Researcher: The target is a GIY-YIG nuclease family protein from Lactobacillaceae: MASNVKHFYMYVLRCGDGSFYGGYTTNLKHRIEQHQSGRGAKYTKSHQPVELIYNEEFNTKSEALKAEYAFKHQSRSAKEQYLKKHNVSLN

The starting minibinder has 91 residues: QQQIQELKKQIEEKYNQIDDDNDEATTLMRAFYAAQDGNFEGDFDDEEDQPVRKKFKKAFKGLDKEQKKIVFLKKILKMLKKLLKRKKKKQ

Computed backbone of the complex, before any changes:
Amino acid sequence: MASNVKHFYMYVLRCGDGSFYGGYTTNLKHRIEQHQSGRGAKYTKSHQPVELIYNEEFNTKSEALKAEYAFKHQSRSAKEQYLKKHNVSLN
Amino acid sequence: QQQIQELKKQIEEKYNQIDDDNDEATTLMRAFYAAQDGNFEGDFDDEEDQPVRKKFKKAFKGLDKEQKKIVFLKKILKMLKKLLKRKKKKQ
């Protein structure tokens, strides 16, 4: 191979109050463990427990970050529609 | 405008030179994408985003929307260049 393959993820957590948290990472397992230990973000620390419910892999960092931004900056209803479209089971 | 397009190209070039696991660089790119939508308050959700957020809280006195975008993009570029300089010192 001419170069190493890198993985770029957008992901979604369901938080303890039922809210959704959207994020980006290159190491999904590690980042989820950070969130679940209360060391990932201020929001997820205060809304435990958190559960990974969706992830999507992209070919570039920029694409994954764009996807994260797009998910985070839409209504609750739109987030639910997106997740249902991707066969994520909701409440 | 040509100046904004040049700044965008330089920002992406510098980001591509930074390691994938650099949280500050990732936060700067979140701010970069928010600026494309006219959001100059950024996307500073995570605890890891907070040091960068403090650097962008200054008012853009007397500037119109286009001028604010140019100043904001220049700040992002300056900070990315600073991160690359720090990486060289650690070698």

Where do they meet?

Modeller: The binder's second helix lies against target Leu65, Lys66, Glu68 and Tyr69. The preceding loop reaches target Lys6, Phe8 and Lys61, and the following loop reaches target Tyr21 and Arg31. All structures and binding outcomes here are computed, not measured.

Researcher: What's the likely effect of Asn39→Met + Asp43→Gln + Glu48→Trp in the binder?

Modeller: Likely no real change, so the start remains the incumbent. Loop residue 43 loses a salt bridge to target Lys72 but escapes the like charge of target Glu68, perhaps an even trade. Met39 and Trp48 make little contact.

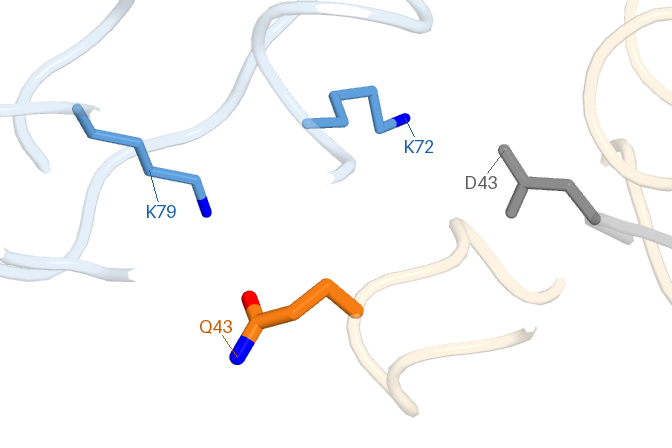
Asp43→Gln near target Lys72 and Lys79, with the old side chain gray, the new orange and target residues blue. These views use one predicted model apiece and draw its polar contacts as dashes; only those that persist from model to model count as bonds in the text.

Researcher: Would Tyr33→Ile + Val71→Lys compromise the binder's hold?

Modeller: Unlikely; the predicted hold tightens, and both swaps are kept. In helix 2, Ile33 retains tyrosine's packing against target Leu65 and Lys66 and adds target Tyr69. A compact, branched side chain may fit better there, though Lys71, off the interface, could contribute.

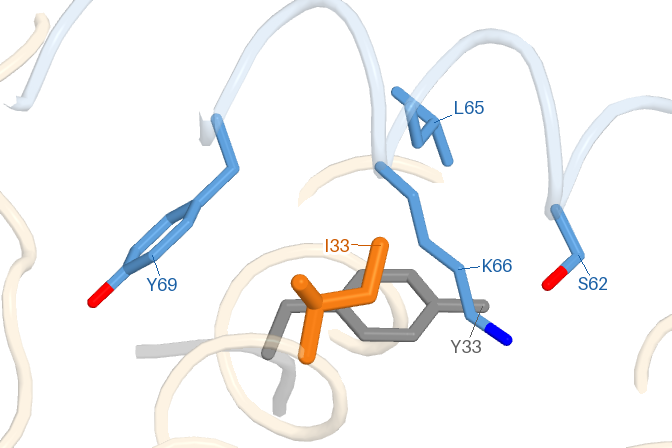
Tyr33→Ile beside target Ser62, Leu65, Lys66 and Tyr69.

Researcher: Is binding worse or better with Asp19→Glu + Gln36→Glu?

Modeller: Neither, by prediction, so the incumbent stays. Neither position engages the target steadily, before or after.

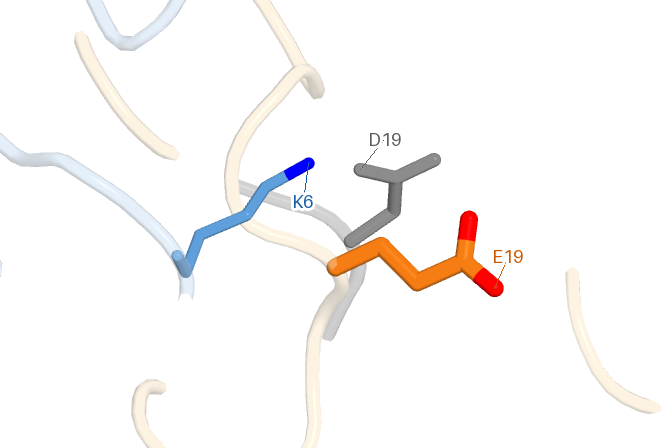
Asp19→Glu near target Lys6.

Researcher: Would Asn22→Asp + Lys89→Ala bind better or worse than the incumbent?

Modeller: About the same is expected, and neither is kept. Loop residue 22 only grazes target Lys61, even when negatively charged, and position 89 in helix 4 has no lasting contact.

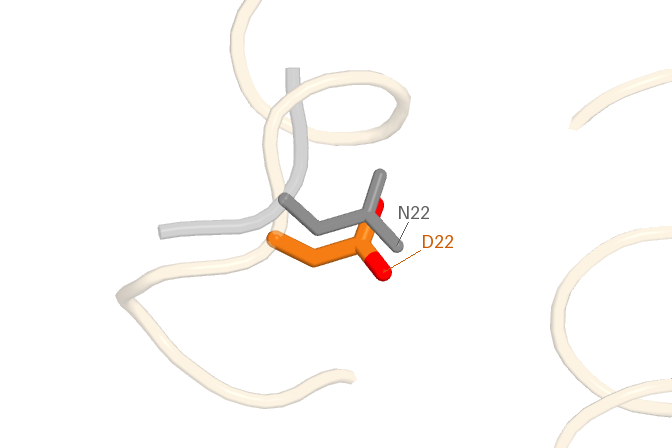
Asn22→Asp, with no target residue close enough to draw.

Researcher: Is Glu47→Gln + Glu48→Tyr neutral for binding?

Modeller: No, it is predicted to be highly detrimental. In the incumbent's third helix, Glu48 forms a salt bridge with target Arg31, while Glu47 brushes target Ala41 and Lys42. The variant has no reliable placement, possibly because it removes negative charge facing a basic patch.

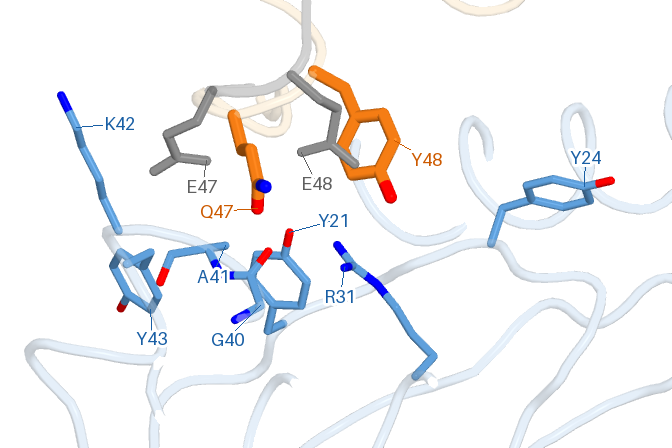
Glu47→Gln + Glu48→Tyr overlaid on the incumbent's pose, near target Arg31, Ala41 and Lys42.

Researcher: What's the likely effect of Tyr15→Leu + Asp21→Glu + Arg30→Gln?

Modeller: A large predicted loss, with no dependable pose. In the incumbent, Tyr15 hydrogen-bonds to target Lys61, Asp21 skims target Thr26, and Arg30 in helix 2 pairs with target Glu68. Glutamine cannot reproduce that charge pairing, but any of these swaps could be responsible.

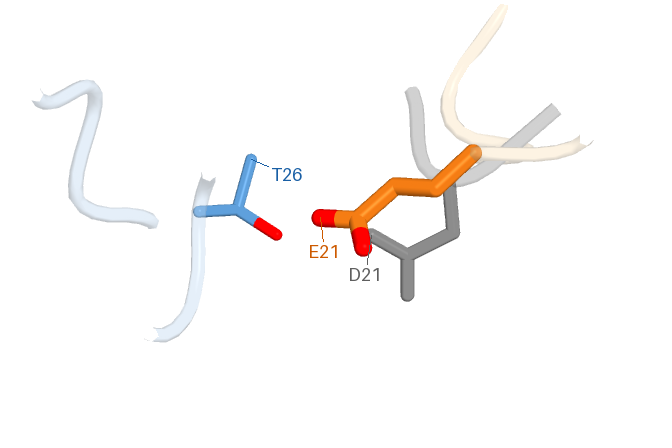
Asp21→Glu overlaid on the incumbent's pose, near target Thr26.

Researcher: Would Met29→Gln + Gly38→Asn compromise the hold?

Modeller: Unlikely; it is expected to tighten, making this the incumbent. Gln29 rests against target Leu65 as methionine does, and loop residue Asn38 has no steady partner. Elsewhere, binder Asp45 gains packing with target Tyr21 and binder Glu47 a backbone hydrogen bond with target Gly40, so the benefit may be indirect.

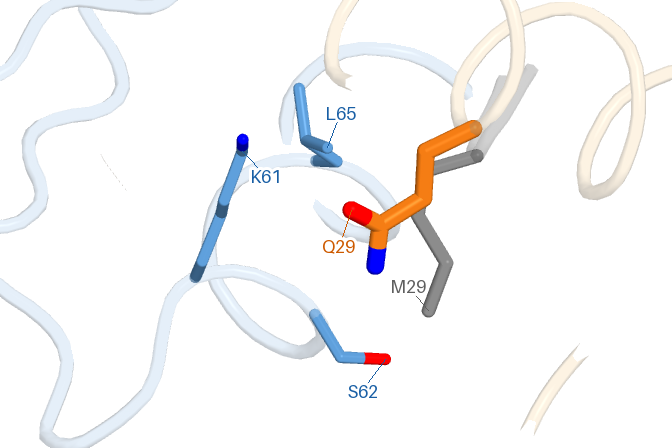
Met29→Gln beside target Lys61, Ser62 and Leu65.

Researcher: Is binding worse or better with Ile18→Ala + Asp46→Leu + Gln67→Glu?

Modeller: Much worse, as modelled. Loop residue Asp46 hydrogen-bonds to target Tyr21 and forms a salt bridge with target Arg31. Leucine can do neither, and the binder shifts. Positions 18 and 67 lack steady target contacts, but this trial cannot apportion blame.

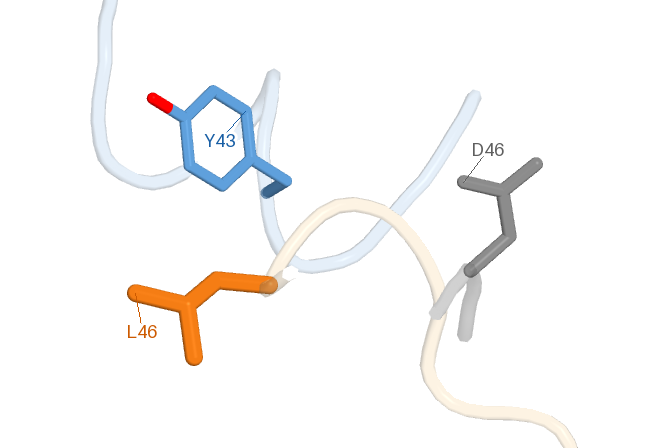
Asp46→Leu near target Tyr43, with the old binder overlaid on the new pose.

Researcher: Would Ile33→Leu + Asp46→Leu bind better or worse than the incumbent?

Modeller: Worse, by prediction. Binder positions 33 and 34 both lose their packing against target Tyr69, suggesting that side-chain shape matters at 33. Leu46 also trades aspartate's polar bonds for glancing contacts, so the causes are entangled.

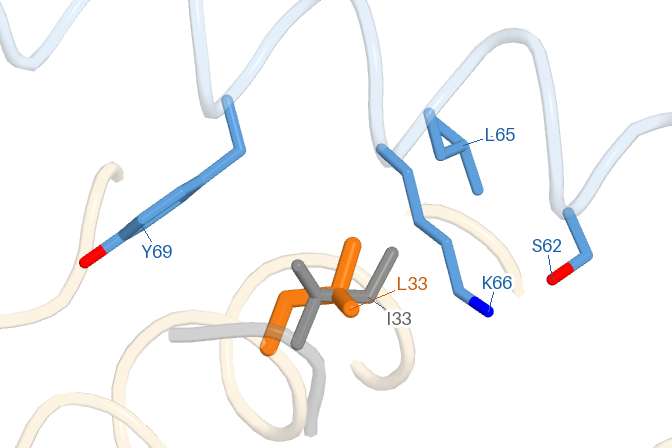
Ile33→Leu beside target Leu65, Lys66 and Tyr69.

Researcher: Is Thr26→Gln + Asp37→Leu + Asp46→Phe a neutral change?

Modeller: No, the computed loss is large, and no convincing pose emerges. Each swap replaces a hydrogen-bonding residue: Thr26 bonds to target Lys61, Asp37 to target Tyr69, and Asp46 to target Tyr21. Thr26 also nestles against target Tyr24, where a longer side chain may not fit.

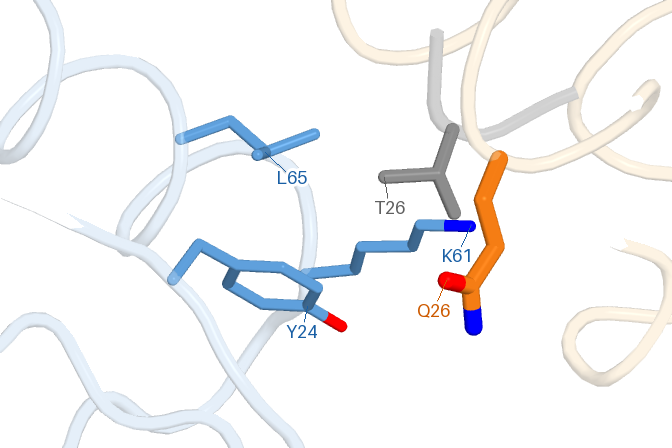
Thr26→Gln overlaid on the incumbent's pose, near target Tyr24, Lys61 and Leu65.

Researcher: What's the likely effect of Gly42→Ala + Val52→Leu?

Modeller: No real change is predicted, so the incumbent stands. Neither position holds the target. Binder Asp43 loses contact with target Tyr69 and His73, apparently at little cost.

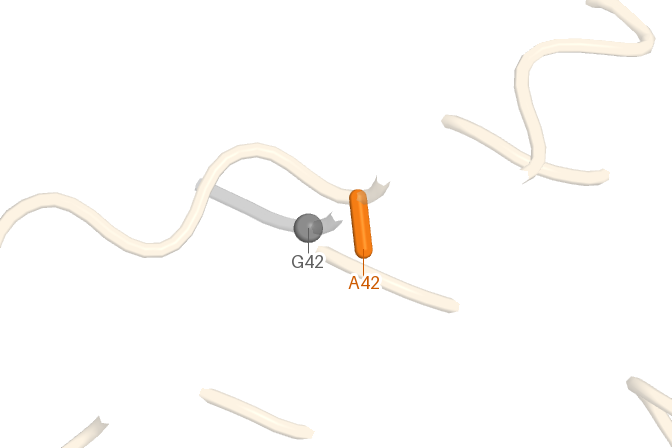
Gly42→Ala, with no target residue near enough to show.

Researcher: Would Gln3→Glu + Asp64→Ser compromise the hold?

Modeller: Unlikely; the modelled hold stays about the same, and neither is adopted. Position 3 in helix 1 and position 64 in a loop both lack steady target partners.

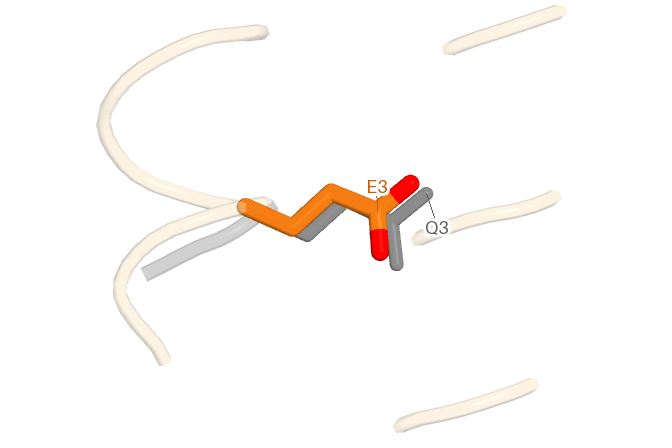
Gln3→Glu, with no target residue within drawing range.

Researcher: Is binding worse or better with Tyr15→Phe + Ile18→Ala + Asp46→Leu?

Modeller: Better, by prediction, and all three carry forward. Leu46 gives up the bonds to target Tyr21 and Arg31, while binder Asp21 gains a hydrogen bond to target Thr26. The same swaps at 18 and 46 fare far worse alongside Gln67→Glu, so the accompanying swap appears decisive. The contacts don't explain why, since positions 15 and 67 have no steady target contact here.

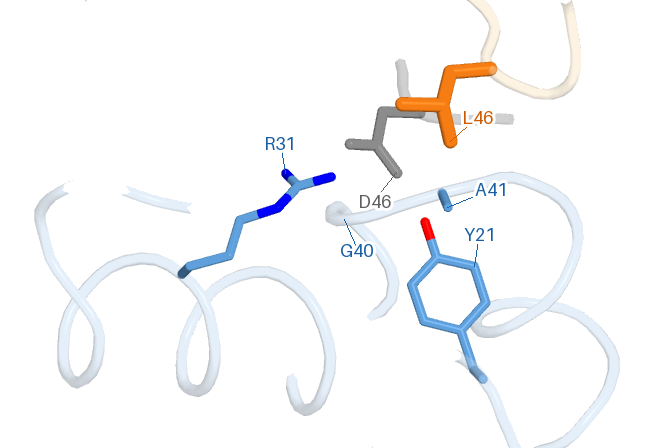
Asp46→Leu near target Tyr21, Arg31, Gly40 and Ala41.

Researcher: Would Arg30→Phe + Asn39→Gln bind better or worse than the incumbent?

Modeller: Far worse in the prediction, with no trustworthy pose. Arg30 lies against target Leu65 and forms a salt bridge with target Glu68; phenylalanine offers bulk without the charge. Loop residue Asn39 hydrogen-bonds to target Tyr69 in the incumbent, so lengthening it may also hurt.

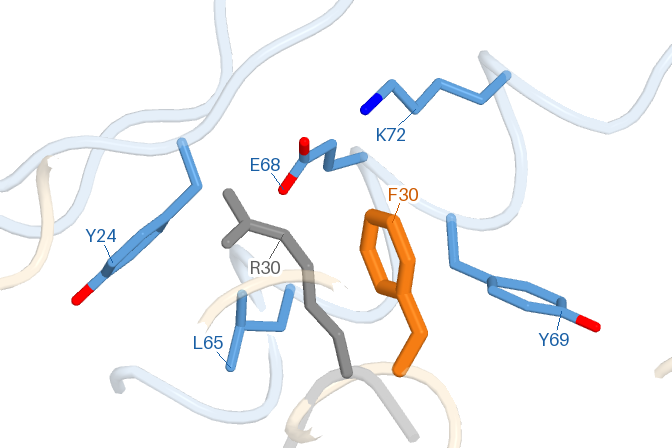
Arg30→Phe near target Leu65, Glu68 and Tyr69.

Researcher: Is Arg30→Glu + Glu48→Asp neutral for binding?

Modeller: No, it is expected to be severely detrimental, and the binder cannot be placed reliably. Glu30 would face target Glu68, plausibly turning attraction into repulsion. Asp48 shortens a side chain that only just reaches target Arg31.

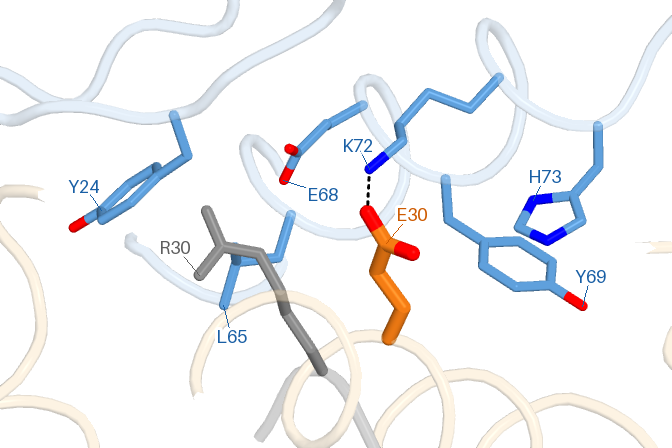
Arg30→Glu near target Leu65, Glu68 and Lys72.

Researcher: What's the likely effect of Asp20→Gln + Gln29→Tyr + Ala34→Leu?

Modeller: A large loss in predicted binding. Gln20 and Leu34 keep the earlier contacts, and Tyr29 spreads across target Ser62, Leu65 and Lys66. But the pose shifts: binder Asp21 loses target Lys6 and Thr26, and binder Thr26 leaves target Tyr24. Extra bulk on helix 2 may displace the binder despite creating new contacts.

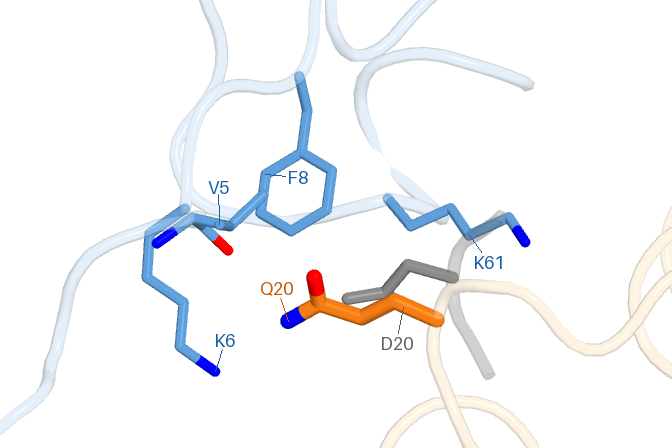
Asp20→Gln beside target Lys6, Phe8 and Lys61.

Researcher: Would Ala31→Leu + Asp64→Ser compromise the hold?

Modeller: Unlikely; the computed hold tightens, and both are kept. Neither residue steadily touches the target, but binder Glu48 regains its salt bridge to target Arg31 as binder Asp45 loses one to target Lys72. Leu31 might adjust how helix 2 sits within the binder, though no variant isolates it.

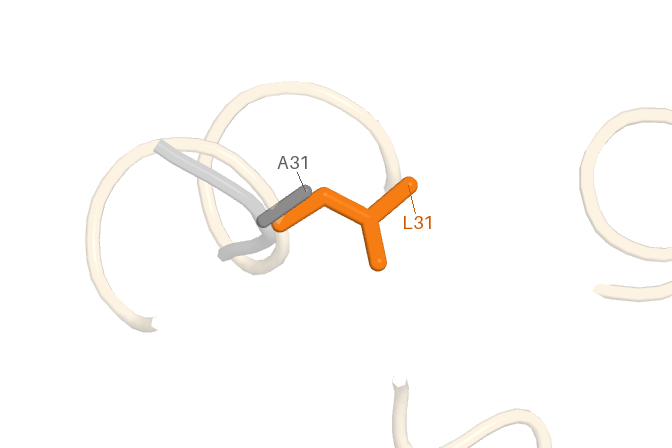
Ala31→Leu, with no target residue close enough to appear.

Researcher: Which design is best overall?

Modeller: This last incumbent, predicted to bind far better than the start: QQQIQELKKQIEEKFNQADDDNDEATTLQRLFIAAQDNNFEGDFDLEEDQPVRKKFKKAFKGLSKEQKKIKFLKKILKMLKKLLKRKKKKQ

It carries Tyr15→Phe + Ile18→Ala + Met29→Gln + Ala31→Leu + Tyr33→Ile + Gly38→Asn + Asp46→Leu + Asp64→Ser + Val71→Lys.

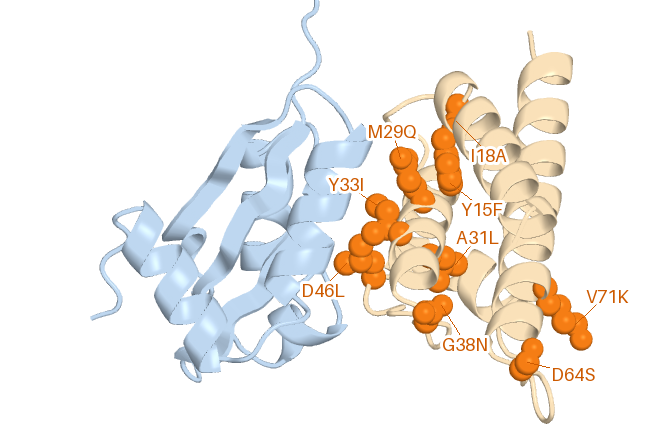
The final complex, with the target pale blue, the binder pale orange and changed side chains as orange spheres.

Researcher: What does this target want from a binder?

Modeller: The predictions favor a helix with small, polar Thr26 against target Tyr24 and Lys61, Gln29 on target Leu65, and positive Arg30 paired with target Glu68. Further along, branched Ile33, small Ala34 and hydrogen-bonding Asp37 meet target Tyr69.

On the flanks they favor acidic residues: Asp20 against target Phe8, Asp21 with target Lys6, and Glu48 with target Arg31. Binder position 46 accepts aspartate or, in some combinations, leucine.

They argue against replacing Arg30, crowding helix 2's contact face, or removing both charges at binder positions 47 and 48. Since the swaps come in groups, each preference remains an inference.